# A minibinder on the helical face of an Hpt domain

The target is an Hpt domain-containing protein from Pseudomonas, possibly a single domain of it. Its binding site is mostly helical, with nonpolar side chains set among charged and polar ones. An 82-residue minibinder meets this surface with its first and third helices.

Target sequence: MLAQISPAVFDIDHVQRLVGNDKTGLHALLRELRTSNFHDLQLLRRQDQDVEALGELAHRIKGAAQIVRAQEVVYRCERLERRCNDKTLAPVDLKMDVEALLQAMLHLDRQLASHALCSNHTE

Starting binder: SRERKRRAIETVLRLLRGVEKHFTRRRLPELSEAEIDAVVDDILAEILAILDDAPGISTFEQMAAFIVGYARRRLDELAAAA

Here is the predicted structure of the unmutated complex.
């Protein structure tokens, strides 16, 4: 592990405090979050989305990301939600926003996995 | 909206159920797995009823913090009564 500091993708210290600094509890939460995010990723990739459903999906993804303070995912969800509320937009107009959110979620998942693998108990 | 809030509560409860089972098992190590499930389900049902009527707890982060804090206190009470 490098000593070099990079901006955190999510707030591991916050999550650890949330679960009472219990490593097994932390691992359980991160595992559940990864499972939930994987399901939402698959929904986000569907080609038959309507704008209202997409906005609701963005809201749910944002909520899960807020629990771990994954700021980039939250930001991308908020932008997507705002654009979904713009009644002049069609699904094709949202393609770039969806792709940006998808990439942020994949980046978060790699970091969640990395923290699980670096603990004394891996999955 | 009210529908969104209820769905949010249910989402957070699902995310935290495994965590709360772990804490219950650790705090009350004499319980069988069936008893642990029953304790967790009772605590989560109490939480759902409270959060449904709690206008000051509306975000996912607030819900998660409440759930963890409430469950810890309930487990402490159960352990003290044992």
């Amino acid at each position: 592990m490098l000593a070099q500091i990079s901006p955190a993708v999510f707030d591991i210290d916050h999550v650890q405090r949330l679960v009472g600094n219990d490593k097994t509890g932390l691992h359980a939460l991160l595992r559940e979050l990864r499972t939930s995010n994987f399901h939402d990723l698959q929904l986000l990739r569907r080609q038959d989305q309507d704008v209202e459903a997409l906005g609701e999906l963005a809201h749910r993804i944002k909520g899960a990301a807020q629990i771990v303070r994954a700021q980039e995912v939250v930001y991308r969800c908020e932008r997507l939600e705002r654009r979904c509320n713009d009644k002049t937009l069609a699904p094709v107009d949202l393609k770039m926003d969806v792709e940006a959110l998808l990439q942020a979620m994949l980046h978060l998942d790699r970091q969640l996995a990395s923290h699980a693998l670096c603990s004394n108990h891996t999955e | 909206s009210r529908e969104r809030k209820r769905r949010a509560i249910e989402t957070v409860l699902r995310l935290l159920r495994g965590v709360e089972k772990h804490f219950t098992r650790r705090r009350l190590p004499e319980l069988s797995e069936a008893e642990i499930d029953a304790v967790v389900d009772d605590i989560l049902a109490e939480i759902l009823a409270i959060l449904d009527d709690a206008p000051g707890i509306s975000t996912f982060e607030q819900m998660a913090a409440f759930i963890v804090g409430y469950a810890r206190r309930r487990l402490d009470e159960l352990a003290a009564a044992a």

All structures and binding effects described here are computed predictions rather than measurements. Each trial mutates the best binder so far, called the baseline, and is compared with it.

## Helix 1 and the neighboring helix 3

Trial 1 makes T11H in helix 1, where threonine only grazes target R60. Predicted binding improves, and T11H joins the baseline. The histidine lies against R60 and hydrogen-bonds to its backbone, so its longer reach probably helps.

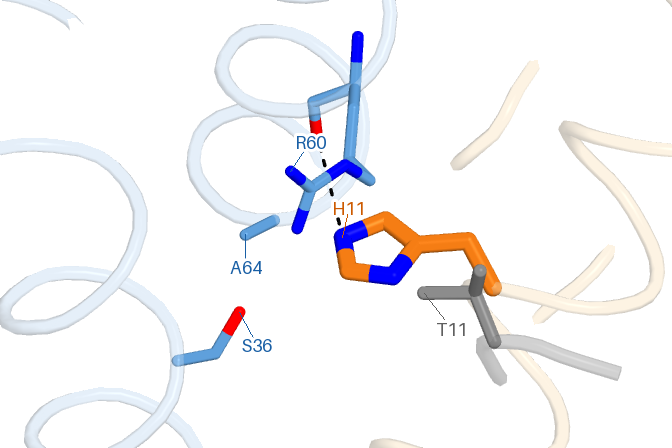
T11H with target S36, R60 and A64, showing the old side chain in gray, the new in orange and target residues in blue. These views use one predicted model apiece and draw its polar contacts as dashes; the discussion ignores those that don't recur across predictions.

Trial 2 pairs V12M in helix 1 with E61I in helix 3. The valine touches target I67, while the glutamate meets target H14 and forms a salt bridge with R69. Binding is expected to be greatly diminished, and the baseline stands. Methionine keeps the I67 contact, but isoleucine merely brushes target Q66. The lost salt bridge is a plausible cause, although the mutations are not separated.

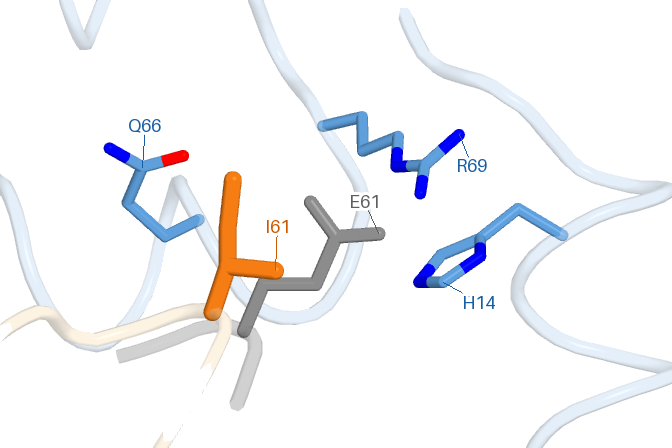
E61I with target H14, Q66 and R69.

Trial 3 makes L15F in helix 1, where leucine rests against target E32, L33 and A64. The predicted consequence is a large loss, so leucine stays. The ring contacts target L29, E32, L33 and I67, and binder H22 switches its hydrogen bond from target D22 to T24. Accommodating this ring may disturb the fit farther along the helix.

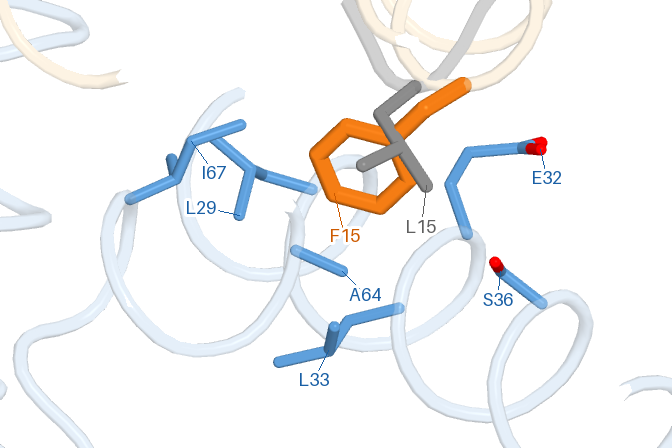
L15F with target L29, E32, L33, A64 and I67.

Trial 4 combines L15V, at the same leucine, with R72N, whose helix 3 arginine skims target V19 and G20. The prediction reads as a loss, and neither is kept. Valine touches target L33 and I67 but misses E32 and A64, while asparagine finds no lasting partner. Valine may be too short, though either mutation could be responsible.

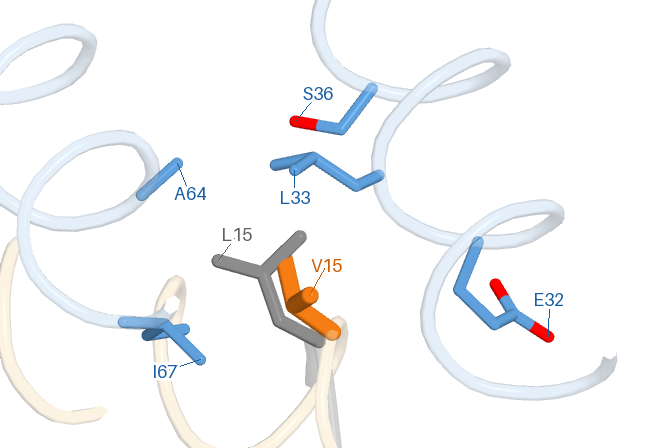
L15V with target E32, L33, A64 and I67.

## Around target H59 and D22

Trial 5 makes A8D and R26K in helix 1. The alanine has no stable target contact, and the arginine forms a salt bridge with target D22. The variant wins on predicted affinity, and both mutations enter the baseline. Aspartate touches and hydrogen-bonds to target H59, lysine preserves the bridge, and binder H11 gains a hydrogen bond to target R60. The H59 contact is an attractive explanation, but the gain belongs to the pair.

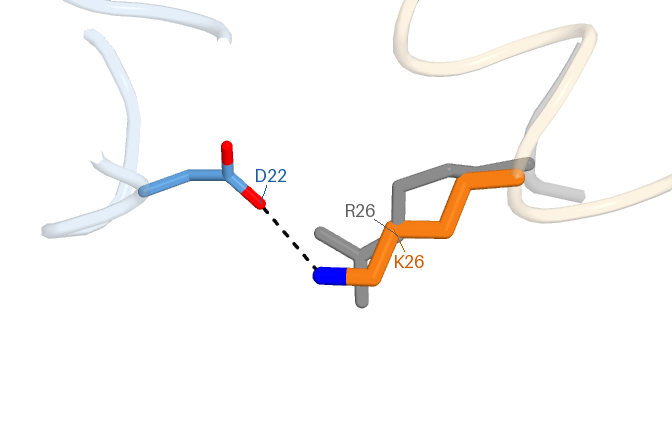
R26K with target D22.

Trial 6 makes D8N, replacing the aspartate that engages target H59. The binder is predicted to hold more loosely, so aspartate remains. Asparagine still hydrogen-bonds to H59 but no longer nestles against it, and binder H11 loses a hydrogen bond to target R60. Negative charge appears to contribute here beyond hydrogen bonding alone.

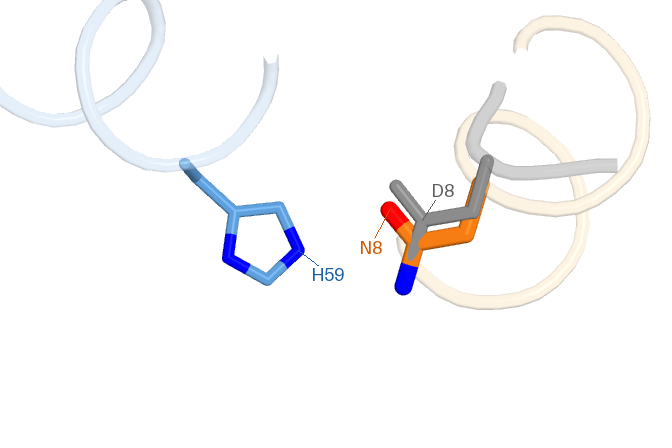
D8N with target H59.

Trial 7 joins D8E to F60D in helix 3. Both original residues touch target H59, and the phenylalanine also covers G63 and Q66. Computed binding is about unchanged, and the baseline stays. Glutamate keeps the H59 hydrogen bond, the new aspartate touches G63, and binder H11 loses its hydrogen bonds to target R60. Unless opposing effects cancel, another acid serves at position 8 and the ring at 60 is dispensable.

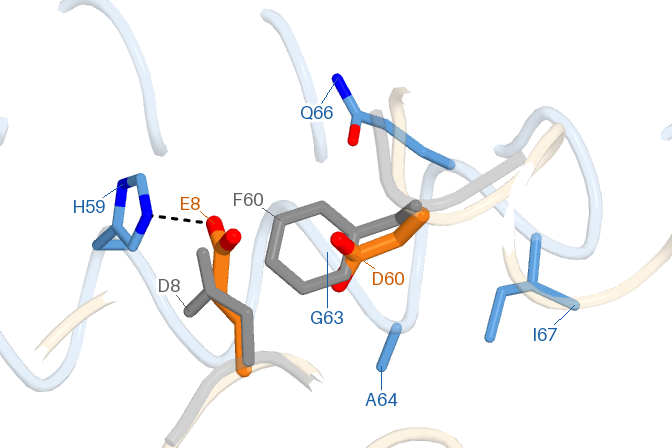
F60D and D8E with target H59, G63 and Q66.

## The nonpolar surface and its surroundings

Trial 8 makes A65M and V68M in helix 3, where alanine grazes target L18 and valine lies against it. Binding is expected to be essentially unaltered, and neither is retained. Both methionines contact L18, and binder M68 also reaches target V19. Elsewhere, binder R4 and R7 lose their salt bridges to target E56, perhaps offsetting the added packing.

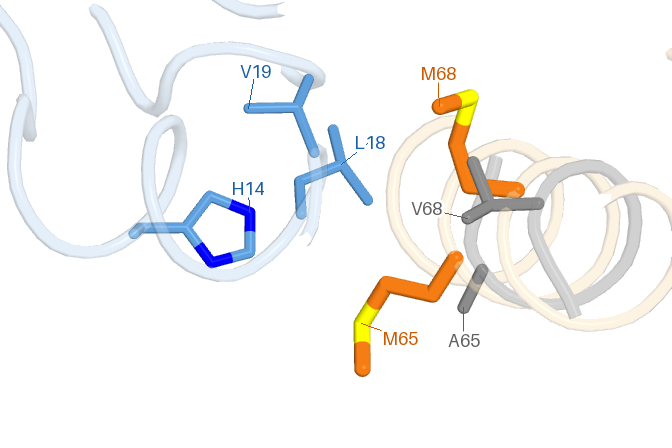
V68M and A65M with target H14, L18 and V19.

Trial 9 makes V39T in helix 2, at a valine with no persistent target contact. The modelled result is no real difference, so valine stays. Threonine makes no lasting contact either, consistent with a position outside the interface.

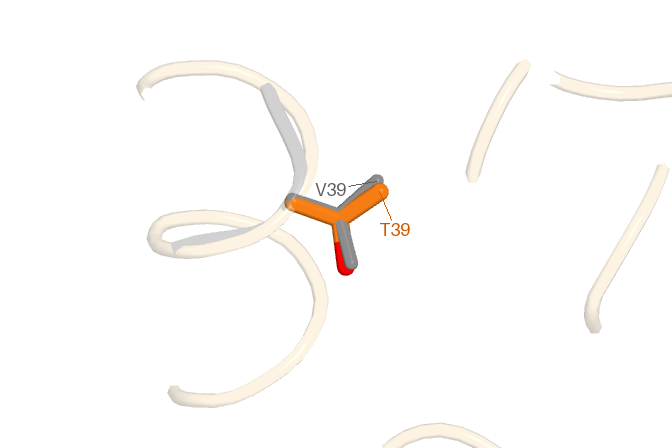
V39T, with no target residue close enough to draw.

Trial 10 makes L15M, where the baseline's leucine touches target L33 and A64. This comes out as a predicted loss and is set aside. Methionine contacts target S36 and A64, while binder V12 and L16 lose their contacts with target I67 and L29, respectively. Leucine's shape seems to support the neighboring packing better.

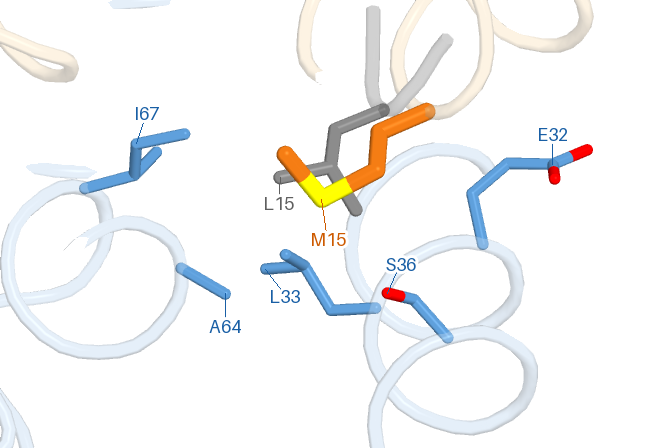
L15M with target L33, S36, A64 and I67.

## The target's D22 loop and Q66 region

Trial 11 combines F23Y and K26I in helix 1. The phenylalanine lies against target V19 and D22, and the lysine pairs with D22. The variant roughly ties on predicted affinity and is not adopted. Tyrosine has no stable contact, and isoleucine scarcely reaches D22. The lost contacts do not explain a tie, unless this edge contributes little.

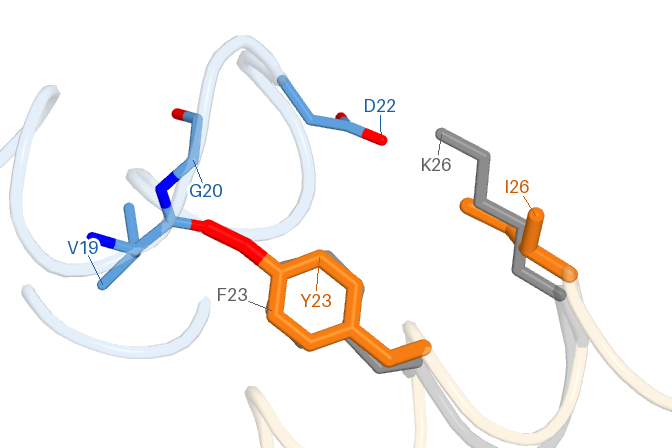
F23Y and K26I with target V19, G20 and D22.

Trial 12 makes F60G, removing the ring that meets target H59, G63 and Q66. The binder is predicted to hold more tightly, and F60G joins the baseline. The glycine backbone hydrogen-bonds to Q66, while binder L15, T59 and E61 gain packing against target I67, Q66 and R69, respectively. Having no side chain probably allows a closer approach than either phenylalanine or aspartate does.

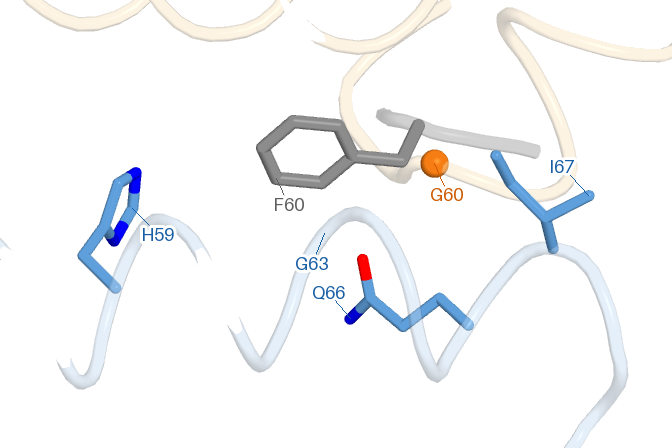
F60G with target H59, G63, Q66 and I67.

## Along helix 1 and across to target R69

Trial 13 makes K5R at a helix 1 lysine that lacks a regular target partner. Predicted binding is effectively unchanged, and lysine stays. Arginine also finds no partner, which likely explains why the swap matters little.

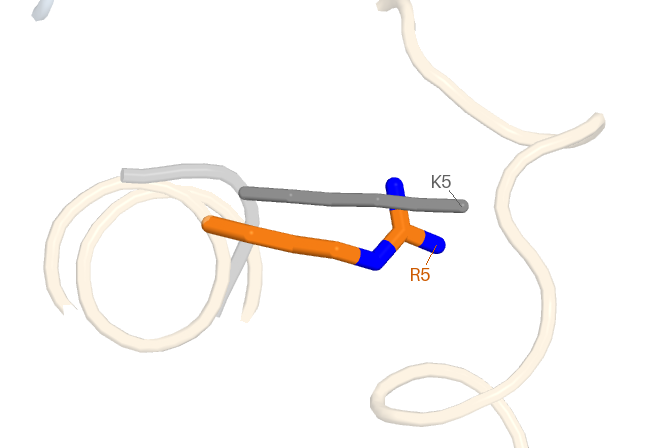
K5R, with no target residue close enough to draw.

Trial 14 couples L15F with E61D. The leucine now touches target E32, A64 and I67, while the glutamate contacts target H14 and Q66 and bridges to R69. Expected binding is diminished, and both are dropped. The ring adds target L33 and S36, but binder L16 loses target L29. Aspartate retains only the salt bridge. Its shorter reach may matter, although L15F alone is already unfavorable on an earlier baseline.

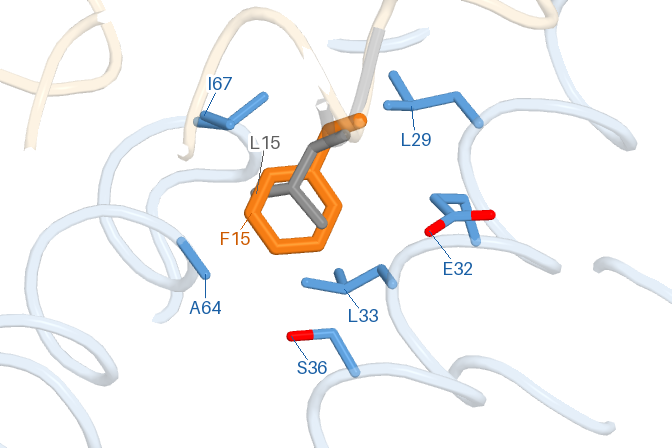
L15F with target L29, E32, L33, S36, A64 and I67.

Trial 15 makes H11D and L15Y. The histidine rests on target R60, and the leucine on target E32, A64 and I67. The computed effect on binding is negligible, and the baseline holds. Aspartate still touches R60, while tyrosine keeps leucine's partners, adds target L33 and hydrogen-bonds to target S36. That bond, or an acid beside R60, may offset the cost of a ring at position 15.

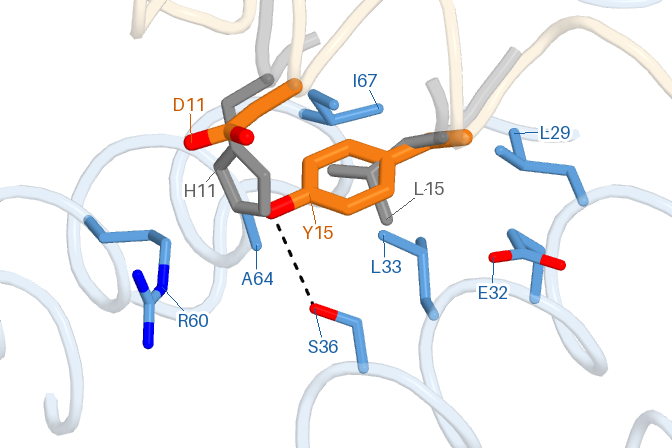
L15Y and H11D with target E32, L33, S36, R60, A64 and I67.

Trial 16 makes R14K and L16I in helix 1. The arginine brushes target E32, and the leucine lies against target L29. The pair is a predicted non-event for binding and is not kept. Lysine likewise skims E32, while isoleucine loses L29, suggesting that this contact is secondary.

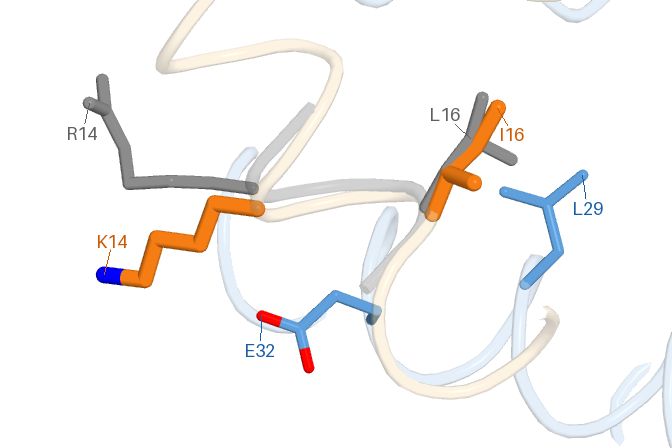
R14K and L16I with target L29 and E32.

## The whole interface

The best design is the baseline from trial 12, carrying A8D, T11H, R26K and F60G. Its predicted binding is far better than the starting binder's, and its interface is modelled with confidence.

Final binder: SRERKRRDIEHVLRLLRGVEKHFTRKRLPELSEAEIDAVVDDILAEILAILDDAPGISTGEQMAAFIVGYARRRLDELAAAA

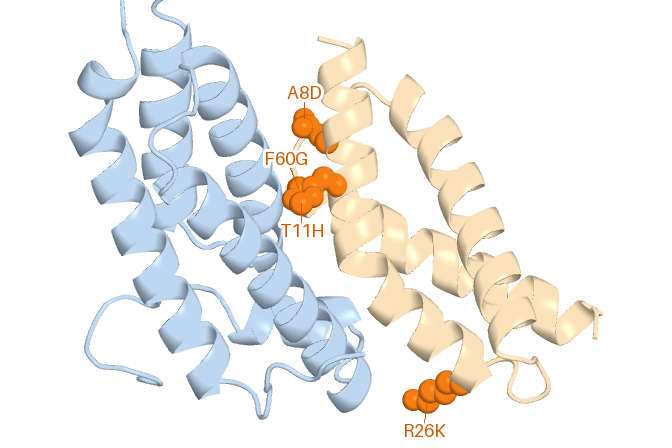
The final complex, with the target in pale blue, the binder in pale orange and side chains that differ from the start as orange spheres.

On binder helix 1, the predictions favor an acid at position 8 beside target H59, histidine over threonine at 11 beside target R60, and leucine at 15 against target E32, A64 and I67. Binder V12 and V19 extend the nonpolar face, though their individual contributions are untested. On helix 3, the predictions favor glycine at 60, presenting its backbone to target Q66, and probably glutamate at 61, reaching target H14 and R69. Binder A64 and V68 cover target L18.

The substitutions to avoid are phenylalanine or methionine at 15 and asparagine at 8. Valine at 15 and shorter or nonpolar residues at 61 are also suspect, on evidence from paired mutations only. Larger side chains over target L18 bring no predicted benefit. Overall, the predictions favor a close fit and well-placed charges over added bulk.